# Tuning an antibody against a HicB antitoxin

The target is a HicB family antitoxin from a type II toxin-antitoxin system of Ignavibacteriota, possibly just one domain.

Target sequence: MEYLIIIEKSKTGYSAYPPDLPGVGVTGKTKKLVLALIKEAIEFHLEDIYSSGKKIPKPKNEAATVTVKIKAA

Starting antibody Fv, numbered sequentially along each chain: VH: EVQLVESGGGLVKPGGSLRLSCAASGFTFSKYKMSWVRQTPEKRLEWVATITGKAGGTYFPDSVQGRFTISRDNAKNSLYLQMNSLRAEDTAVYYCARGGPGETPGAFDSWGQGTTVTVSS VL: DIVMTQTPLSLSVTPGQPASISCKSSQSLEDEFGINILNWYLQKPGQSPQLLIYLADDRASGVPDRFSGSGSGTDFTLKISRVEAEDVGVYYCLQSYEDVPTFGGGTKVEIK

Predicted complex (target, then binder):
């Protein structure tokens, strides 16, 4: 099962969160670190939901990019 | 500071039972997976059991499945290992270990000092 | 289960000299992001294991920079650039790529 994650860069590091799982997010100094941490955080969150007898939220979000024209000055 | 303190080890005869405890402090206990890892007299390290968060899914290798039970009391910050039908090969130092999710990814980022279990006639 | 093989079984090192420890896995430990889920631990005499390296090449907090990890896929190396007396003990690799975590057999490092 695959969840979309959003990675945000800041001056001091990175954050990552899955839009389909409210309340889950991590921060770290490197992209490598946040990618490892968010995977563990998602797995832990889903296990807690499942073990509580609740339905696991299905992934709903997709990502896409679009090429746009910007008129030259 | 993360601290993990094991207790309850001792000498027990084959077929016997023993219950290990681990007292945790310095972190939000309920937010972490907790595990038992043992070290044999030959110095091999073997994973023994894992329990997850509040709802407490439990996982074991085949070598102890059905004989060992792992539990936690999040109100007391305590982890337990109930060992039944003990065998000579269960002789080891048993460590309490913290897993993810945390500041450092991966299993077993913090370990206790260990408690010794000897299974002998 | 993923089998982890460490070599050598033991090292005797003159103080100040480098040391190198190999860990090989029976399957790739690389995840979908190219991240290798491989840790290194040191157990000093009379102590419990302590984390040295995570994700193959990242040092844990407080670990001196003379320790470095490298490798990918199935082949991993821990290097100590200049061995000190406090570095003696048994070094273990661990994979936690799969649900069943498994350790290497250990490498004993001694000062000669």
């Amino acid at each position: 099962m695959e969840y979309l994650i959003i990675i945000e860069k800041s001056k001091t590091g990175y954050s990552a969160y899955p839009p389909d799982l409210p309340g889950v997010g991590v921060t770290g100094k490197t992209k490598k670190l946040v990618l490892a941490l968010i995977k563990e955080a998602i797995e832990f969150h889903l296990e807690d939901i499942y073990s509580s007898g609740k339905k696991i939220p299905k992934p709903k979000n997709e990502a896409a990019t679009v090429t746009v024209k910007i008129k030259a000055a | 500071e993360v601290q993990l303190v094991e207790s309850g080890g001792g000498l027990v005869k084959p077929g016997g039972s023993l219950r290990l405890s681990c007292a945790a402090s310095g972190f939000t206990f309920s937010k972490y997976k907790m595990s038992w890892v043992r070290q044999t007299p030959e110095k091999r390290l073997e994973w023994v059991a894992t329990i997850t968060g509040k709802a407490g899914g439990t996982y074991f290798p085949d070598s102890v499945q059905g004989r060992f039970t792992i539990s936690r009391d999040n109100a007391k910050n305590s982890l337990y290992l109930q060992m039944n039908s003990l065998r000579a090969e269960d002789t080891a130092v048993y460590y309490c270990a913290r897993g993810g999710p945390g500041e450092t990814p991966g299993a077993f980022d913090s370990w206790g000092q260990g408690t010794t279990v000897t299974v002998s006639s | 289960d993923i089998v982890m093989t460490q070599t050598p079984l033991s090292l005797s090192v003159t103080p100040g000299q480098p040391a190198s420890i190999s860990c090989k896995s029976s399957q790739s430990l690389e995840d979908e992001f190219g991240i290798n889920i491989l840790n290194w631990y040191l157990q000093k005499p009379g102590q419990s294991p302590q984390l040295l390296i995570y994700l193959a090449d990242d040092r844990a907090s407080g670990v001196p920079d003379r320790f470095s990890g490298s490798g990918s896929g199935t082949d991993f190396t821990l290097k100590i650039s200049r061995v000190e007396a406090e570095d003696v003990g048994v070094y273990y690799c661990l994979q936690s790529y799969e649900d069943v975590p498994t350790f290497g057999g250990g490498t004993k490092v001694e000062i000669k």

The target's site is helical, running from Lys32 to Ser51. It offers basic Lys32 and Lys39, nonpolar Leu33, Leu35, Ala36, Leu37 and Phe44, and acidic Glu40, Glu43, Glu47 and Asp48.

All structures and binding outcomes here are computed, not measured. Each design mutates the best so far, the incumbent, and is compared with it.

## Heavy-chain tyrosine 59 to histidine, glycine 100 to asparagine, proline 101 to histidine and proline 105 to glycine

Heavy-chain Tyr59 hydrogen-bonds to target Glu47, and Gly100 barely participates. Pro101 rests on target Glu40, Ala41 and Phe44, and Pro105 on target Leu33, Ala36 and Leu37. Are these mutations expected to enhance or reduce affinity?

Prediction: They reduce it. Heavy-chain His59 keeps the hydrogen bond, but the other replacements only graze the target. Losing both prolines probably costs nonpolar contact and loop rigidity.

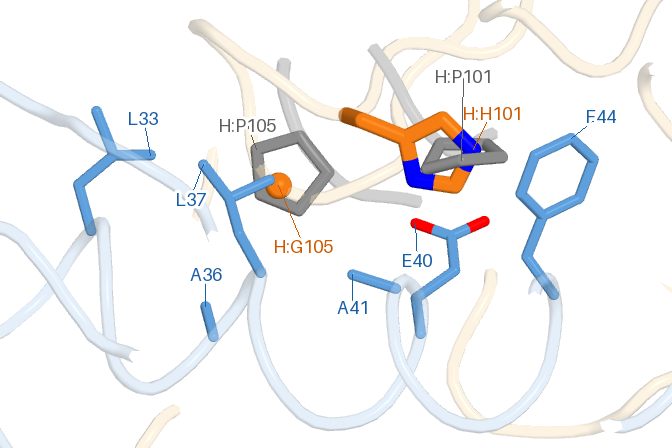
Heavy-chain proline 101 to histidine and proline 105 to glycine near target Leu37 and Phe44, with old side chains gray, new ones orange and target residues blue. Here and below, any dashes link polar atoms that lie close in one sampled model; the text counts only contacts that most of the models share.

## Heavy-chain serine 30 to asparagine, lysine 54 to leucine and phenylalanine 108 to leucine; light-chain isoleucine 37 to tyrosine

Heavy-chain Ser30 brushes target Phe44 and Lys54 brushes target Asp48; the other two make no stable contact. Is this design predicted to bind at least as well as the incumbent?

Prediction: Yes, it surpasses it, and all four mutations carry forward. Heavy-chain Leu54 packs against target Asp48 and hydrogen-bonds to it through the backbone. The others contact little or nothing, so that closer fit is a plausible, though unisolated, cause.

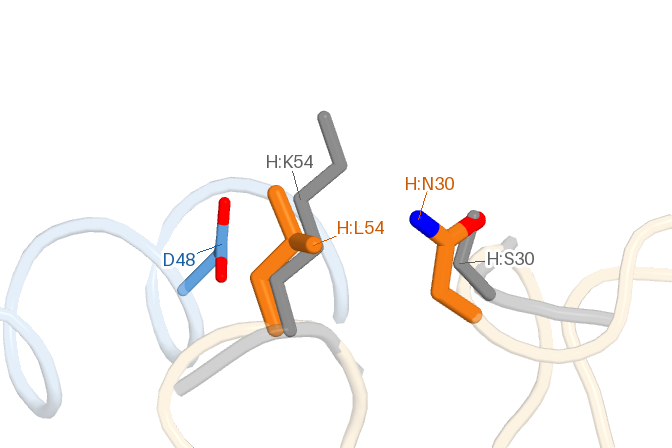
Heavy-chain lysine 54 to leucine and serine 30 to asparagine, with target Asp48.

## Heavy-chain lysine 33 to proline and tyrosine 59 to phenylalanine

Heavy-chain Lys33 lies against target Phe44, and Tyr59 hydrogen-bonds to target Glu47. Do these mutations reduce predicted affinity?

Prediction: Yes, sharply, and no reliable binding arrangement emerges. Phenylalanine lacks the hydrogen-bonding hydroxyl, and proline may distort the loop; either could be responsible.

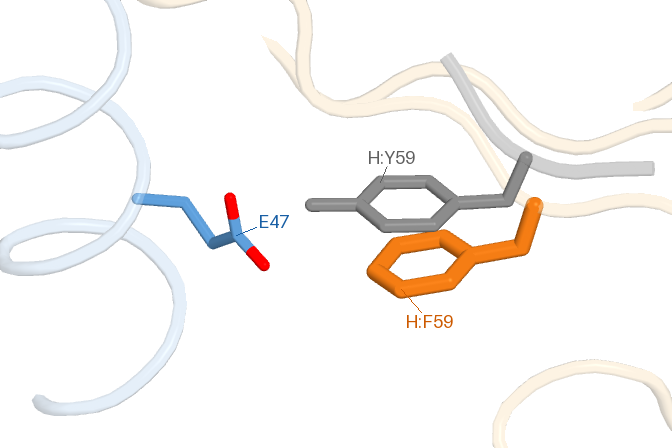
Heavy-chain tyrosine 59 to phenylalanine near target Glu47, overlaid on the earlier pose.

## Heavy-chain glycine 57 to aspartate; light-chain valine 100 to proline

Heavy-chain Gly57 skims target Ser51, while light-chain Val100 has no lasting contact. Does the modelled binder become less sticky?

Prediction: No, it becomes stickier, and both mutations are kept. Heavy-chain Asp57 hydrogen-bonds to target Tyr50, a natural donor for a carboxylate. Heavy-chain Thr52 and Gly53 gain hydrogen bonds to target Glu47, suggesting a better-seated CDR-H2 loop. Light-chain Pro100 could help only indirectly.

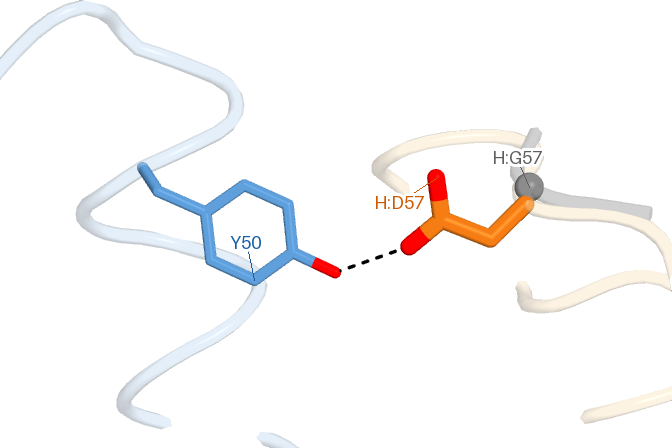
Heavy-chain glycine 57 to aspartate near target Tyr50, with the old binder overlaid on the new pose.

## Heavy-chain glycine 53 to arginine and glycine 106 to phenylalanine

These glycines make backbone hydrogen bonds to target Glu47 and Glu40, respectively. Does the design lose predicted affinity?

Prediction: Yes. Heavy-chain Arg53 forms a salt bridge with target Asp48, and Phe106 packs against target Lys39, Glu40 and Glu43. However, heavy-chain positions 52 and 53 lose their bonds to target Glu47, and Leu54 leaves target Phe44. The added bulk seems to displace more valuable contacts.

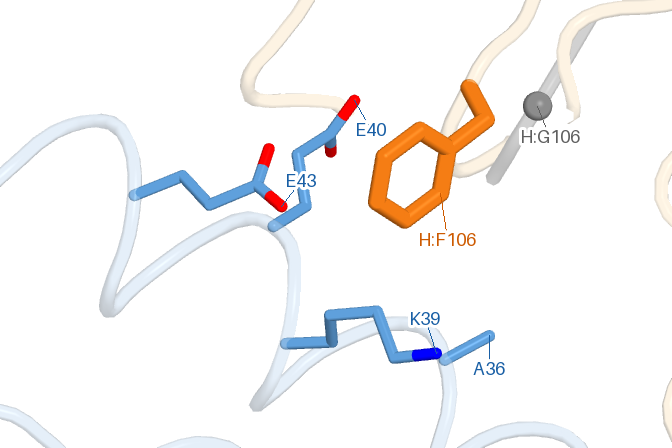
Heavy-chain glycine 106 to phenylalanine, with target Lys39, Glu40 and Glu43.

## Heavy-chain glycine 100 to alanine; light-chain leucine 55 to proline

Heavy-chain Gly100 grazes target Glu40. Light-chain Leu55 packs against target Lys32 and Ala36, with a backbone hydrogen bond to the lysine. Where should this design rank in predicted binding?

Prediction: Far below the incumbent, with no dependable pose. Proline may upset both the packing and the backbone geometry, though the alanine could also contribute.

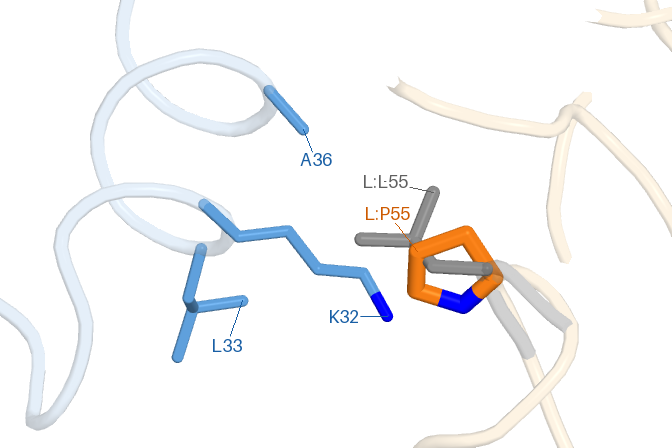
Light-chain leucine 55 to proline near target Lys32 and Ala36, overlaid on the earlier pose.

## Heavy-chain leucine 54 to methionine; light-chain phenylalanine 33 to tryptophan, tyrosine 37 to isoleucine and leucine 55 to aspartate

Heavy-chain Leu54 now covers target Phe44, Glu47 and Asp48. Light-chain Phe33 meets target Leu35, Tyr37 brushes target Ala36 and Lys39, and Leu55 holds target Lys32 and Ala36. Should affinity be expected to rise or fall?

Prediction: It falls steeply, and the complex cannot be placed confidently. Three packing residues change together, obscuring the cause; aspartate may be a poor partner for nonpolar target Ala36.

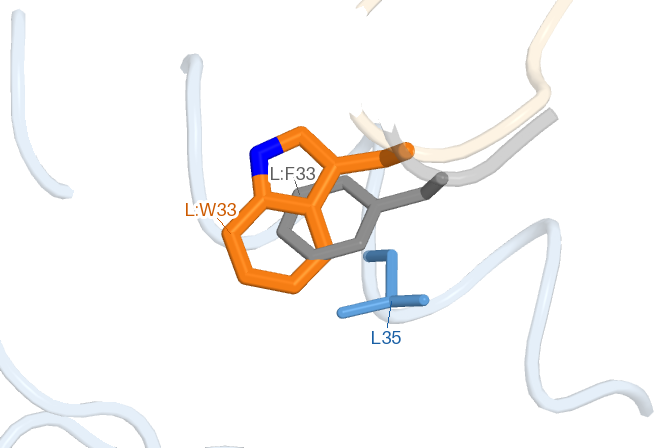
Light-chain phenylalanine 33 to tryptophan near target Leu35, overlaid on the earlier pose.

## Heavy-chain lysine 33 to arginine, glycine 53 to histidine, aspartate 57 to isoleucine and proline 101 to tyrosine

Heavy-chain Lys33 skims target Glu43, Gly53 bonds to target Glu47, Asp57 bonds to target Tyr50, and Pro101 rests on target Glu40 and Phe44. Is this design predicted at least to match the incumbent?

Prediction: No, it falls short. Heavy-chain Arg33 pairs with target Glu47 and His53 bonds to target Asp48, but the earlier bonds from positions 52, 53 and 57 vanish. Like arginine, histidine may be too large at heavy-chain position 53.

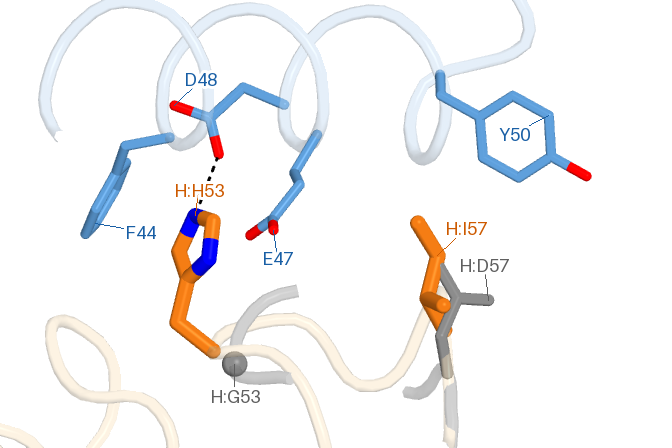
Heavy-chain glycine 53 to histidine and aspartate 57 to isoleucine, with target Phe44, Glu47, Asp48 and Tyr50.

## Heavy-chain alanine 55 to glycine; light-chain phenylalanine 33 to leucine

Heavy-chain Ala55 nestles against target Glu47 and Tyr50, bonding to the glutamate through its backbone. Light-chain Phe33 contacts target Leu35. Do these mutations lower predicted affinity?

Prediction: Yes. Light-chain Leu33 preserves its contact, but heavy-chain Gly55 hardly reaches target Glu47, and Leu54 slips off target Phe44. The missing methyl group likely loosens the loop.

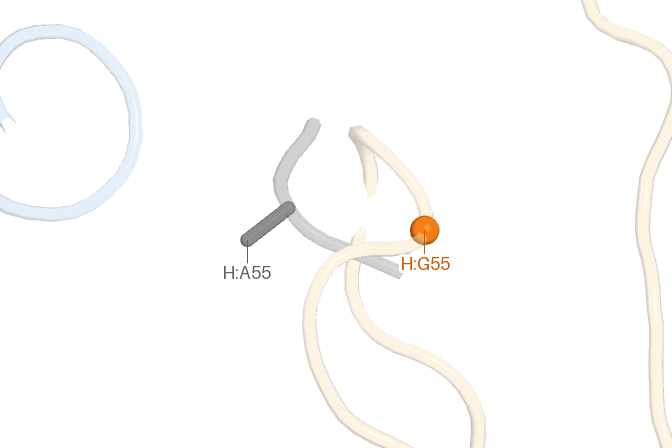
Heavy-chain alanine 55 to glycine, with the old binder overlaid on the new pose.

## Heavy-chain leucine 54 to lysine and glycine 106 to serine

Heavy-chain Leu54 spans target Phe44, Glu47 and Asp48, and Gly106 bonds to target Glu40. Does the modelled binder become less sticky?

Prediction: Yes, much less. Heavy-chain Ser106 retains its bond, but Lys54 only grazes target Asp48, and positions 53 to 55 lose their backbone bonds to target Glu47. Despite the nearby acids, packing appears to matter more here than positive charge.

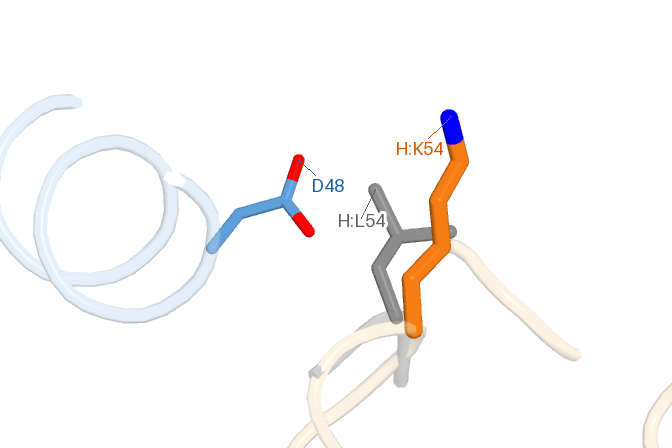
Heavy-chain leucine 54 to lysine near target Asp48, with the old binder overlaid on the new pose.

## Heavy-chain leucine 54 to isoleucine and alanine 55 to glycine

Both residues pack against target Glu47 and bond to it through their backbones. Is predicted affinity lost?

Prediction: Yes. Heavy-chain Ile54 keeps target Phe44 and Asp48 but releases Glu47. Heavy-chain Gly55 keeps its bond without the packing, and Asp57 loses target Tyr50. Altered branching or added flexibility may spoil the fit.

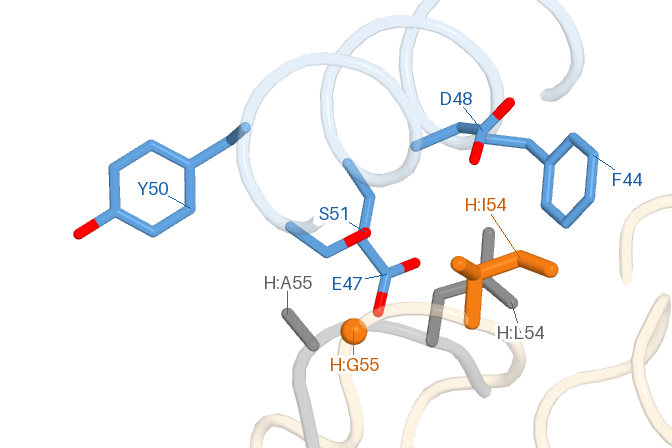
Heavy-chain leucine 54 to isoleucine and alanine 55 to glycine, with target Phe44, Glu47, Asp48 and Tyr50.

## Heavy-chain threonine 52 to asparagine and glycine 53 to alanine; light-chain phenylalanine 33 to leucine and proline 101 to leucine

Heavy-chain Thr52 and Gly53 hydrogen-bond to target Glu47. Light-chain Phe33 meets target Leu35, and Pro101 lacks stable contact. How should this design rank in predicted binding?

Prediction: Above the incumbent, so all four mutations carry forward. Heavy-chain Asn52 packs against target Glu47, and light-chain Leu33 keeps target Leu35. Heavy-chain Ala53 reaches target Phe44 while retaining its backbone bond. A methyl group may fit where larger side chains disrupt, though its contribution is not isolated.

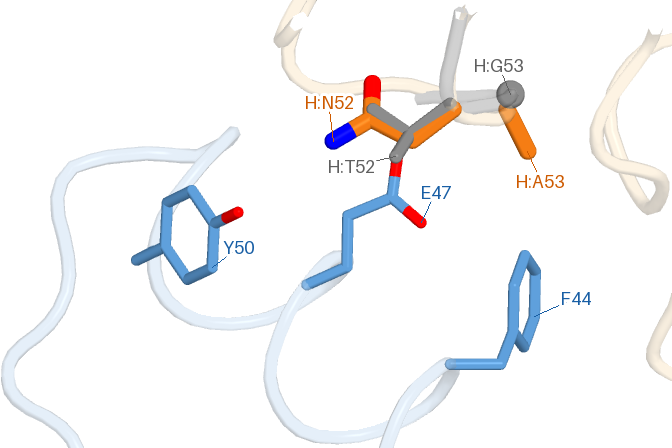
Heavy-chain glycine 53 to alanine and threonine 52 to asparagine, with target Phe44, Glu47 and Tyr50.

## Heavy-chain proline 101 to phenylalanine; light-chain asparagine 36 to aspartate

Heavy-chain Pro101 rests on target Glu40 and Phe44; light-chain Asn36 has no lasting contact. Are these mutations expected to enhance or reduce affinity?

Prediction: Neither; it stays about level, and the incumbent remains. Heavy-chain Phe101 covers the same residues, and the backbone bond to target Glu40 shifts from heavy-chain Gly106 to Gly102. One nonpolar ring apparently substitutes for another.

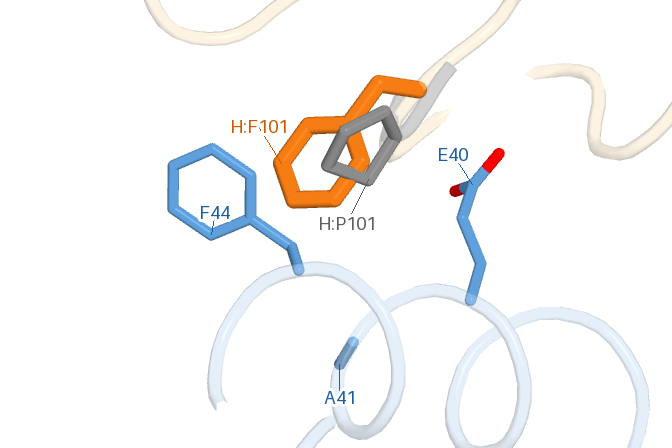
Heavy-chain proline 101 to phenylalanine, with target Glu40, Ala41 and Phe44.

## Heavy-chain lysine 31 to arginine and leucine 54 to phenylalanine; light-chain leucine 33 to tryptophan and isoleucine 35 to glutamine

Heavy-chain Lys31 and Leu54 both touch target Phe44, while light-chain Leu33 and Ile35 both touch target Leu35. Is this design predicted to hold its own against the incumbent?

Prediction: No, it falls far short, without a trustworthy pose. Larger rings may crowd the interface, and polar glutamine may suit the nonpolar patch poorly.

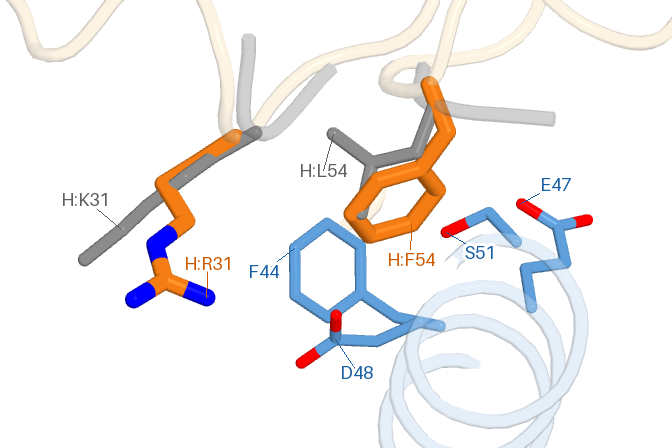
Heavy-chain leucine 54 to phenylalanine and lysine 31 to arginine, with target Phe44, Glu47 and Asp48.

## Heavy-chain alanine 55 to glycine; light-chain isoleucine 35 to valine

Heavy-chain Ala55 fits against target Glu47, Tyr50 and Ser51, and light-chain Ile35 against target Leu35 and Ala36. Do these mutations reduce predicted affinity?

Prediction: Yes, greatly. Heavy-chain Gly55 disengages, Asn52 and Ala53 lose their holds on target Glu47, and light-chain Val35 only skims the surface. Trimming both side chains probably loosens both ends of the interface.

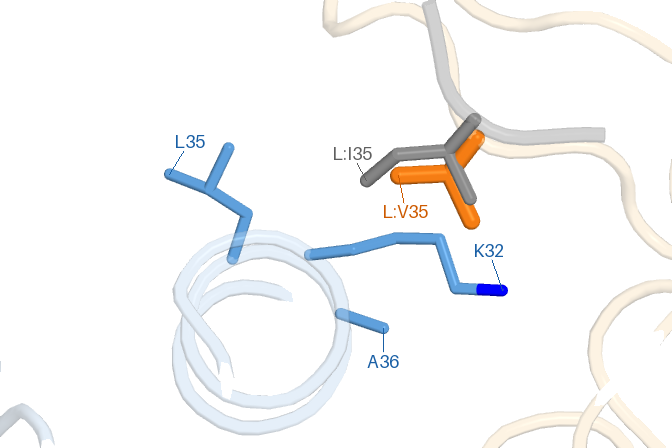
Light-chain isoleucine 35 to valine, with target Lys32, Leu35 and Ala36.

## Heavy-chain asparagine 30 to serine, asparagine 52 to aspartate, alanine 55 to glutamate and proline 101 to glutamate

Heavy-chain Asn30 brushes target Phe44, Asn52 and Ala55 lie against target Glu47, and Pro101 covers target Glu40 and Phe44. Does the modelled binder become less sticky?

Prediction: Yes, far less, and no convincing pose is found. The new carboxylates would face target glutamates, making repulsion a likely explanation.

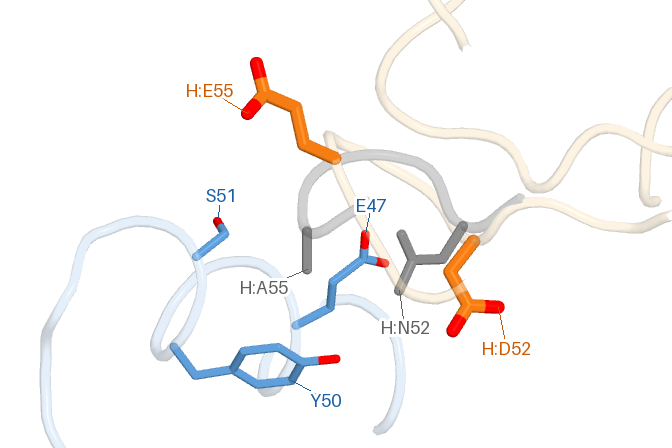
Heavy-chain alanine 55 to glutamate and asparagine 52 to aspartate near target Glu47, Tyr50 and Ser51, overlaid on the earlier pose.

## Heavy-chain alanine 55 to glycine; light-chain serine 96 to threonine

Heavy-chain Ala55 contacts target Glu47, Tyr50 and Ser51; light-chain Ser96 makes no stable contact. Does the design lose predicted affinity?

Prediction: Yes, heavily. Neither replacement engages the target. Heavy-chain Asn52 and Ala53 again lose their holds on target Glu47, which now sits near like-charged heavy-chain Asp57. Every design with this glycine fares worse, suggesting that alanine steadies the loop.

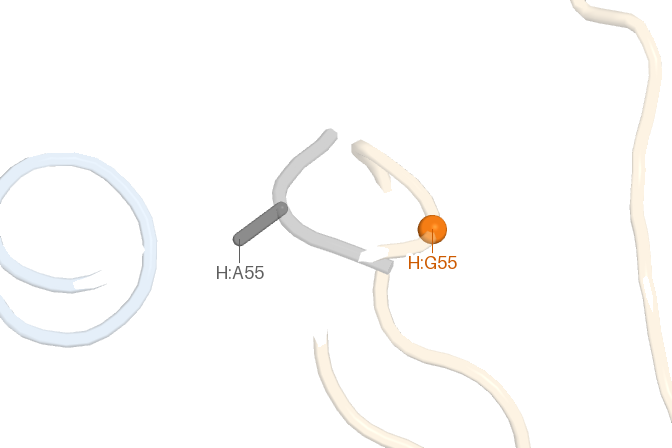
Heavy-chain alanine 55 to glycine, with the old binder overlaid on the new pose.

## The resulting design and what the target wants

The best design carries heavy-chain Asn30, Asn52, Ala53, Leu54, Asp57 and Leu108, with light-chain Leu33, Tyr37, Pro100 and Leu101. It is predicted to bind far better than the start, through a confidently modelled interface.

Final sequence: VH: EVQLVESGGGLVKPGGSLRLSCAASGFTFNKYKMSWVRQTPEKRLEWVATINALAGDTYFPDSVQGRFTISRDNAKNSLYLQMNSLRAEDTAVYYCARGGPGETPGALDSWGQGTTVTVSS VL: DIVMTQTPLSLSVTPGQPASISCKSSQSLEDELGINYLNWYLQKPGQSPQLLIYLADDRASGVPDRFSGSGSGTDFTLKISRVEAEDVGVYYCLQSYEDPLTFGGGTKVEIK

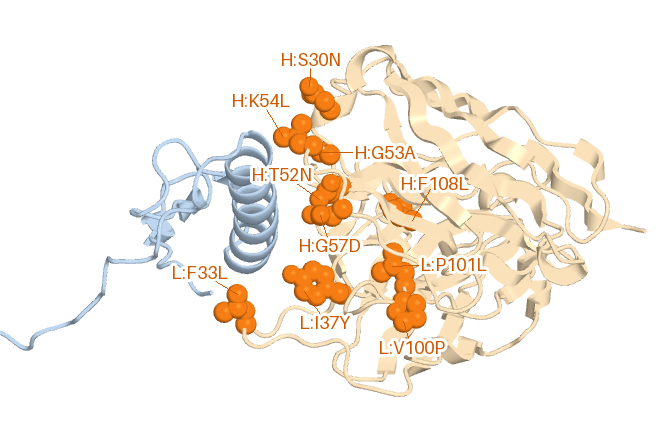
The final complex, with the target pale blue, the binder pale orange and side chains that differ from the start as orange spheres.

The predictions favor a snug CDR-H2 against target Phe44, Glu47, Asp48 and Tyr50: heavy-chain alanines at 53 and 55, leucine at 54, backbone bonds from all three to target Glu47, and Asp57 bonding to target Tyr50. In heavy-chain CDR-H3, they favor proline or phenylalanine at 101, proline at 105 over the nonpolar patch, and a backbone bond to target Glu40.

On the light chain, they favor nonpolar residues at 33, 35 and 55 around target Leu35 and Ala36, with Asp57 and Asp58 forming salt bridges to target Lys32.

They disfavor bulk at heavy-chain 53, glycine at heavy-chain 55, replacing heavy-chain Leu54 or light-chain Leu55, and acids facing target Glu40 or Glu47, although these lessons come from combined mutations. Extra salt bridges are not predicted to make up for an unseated CDR-H2.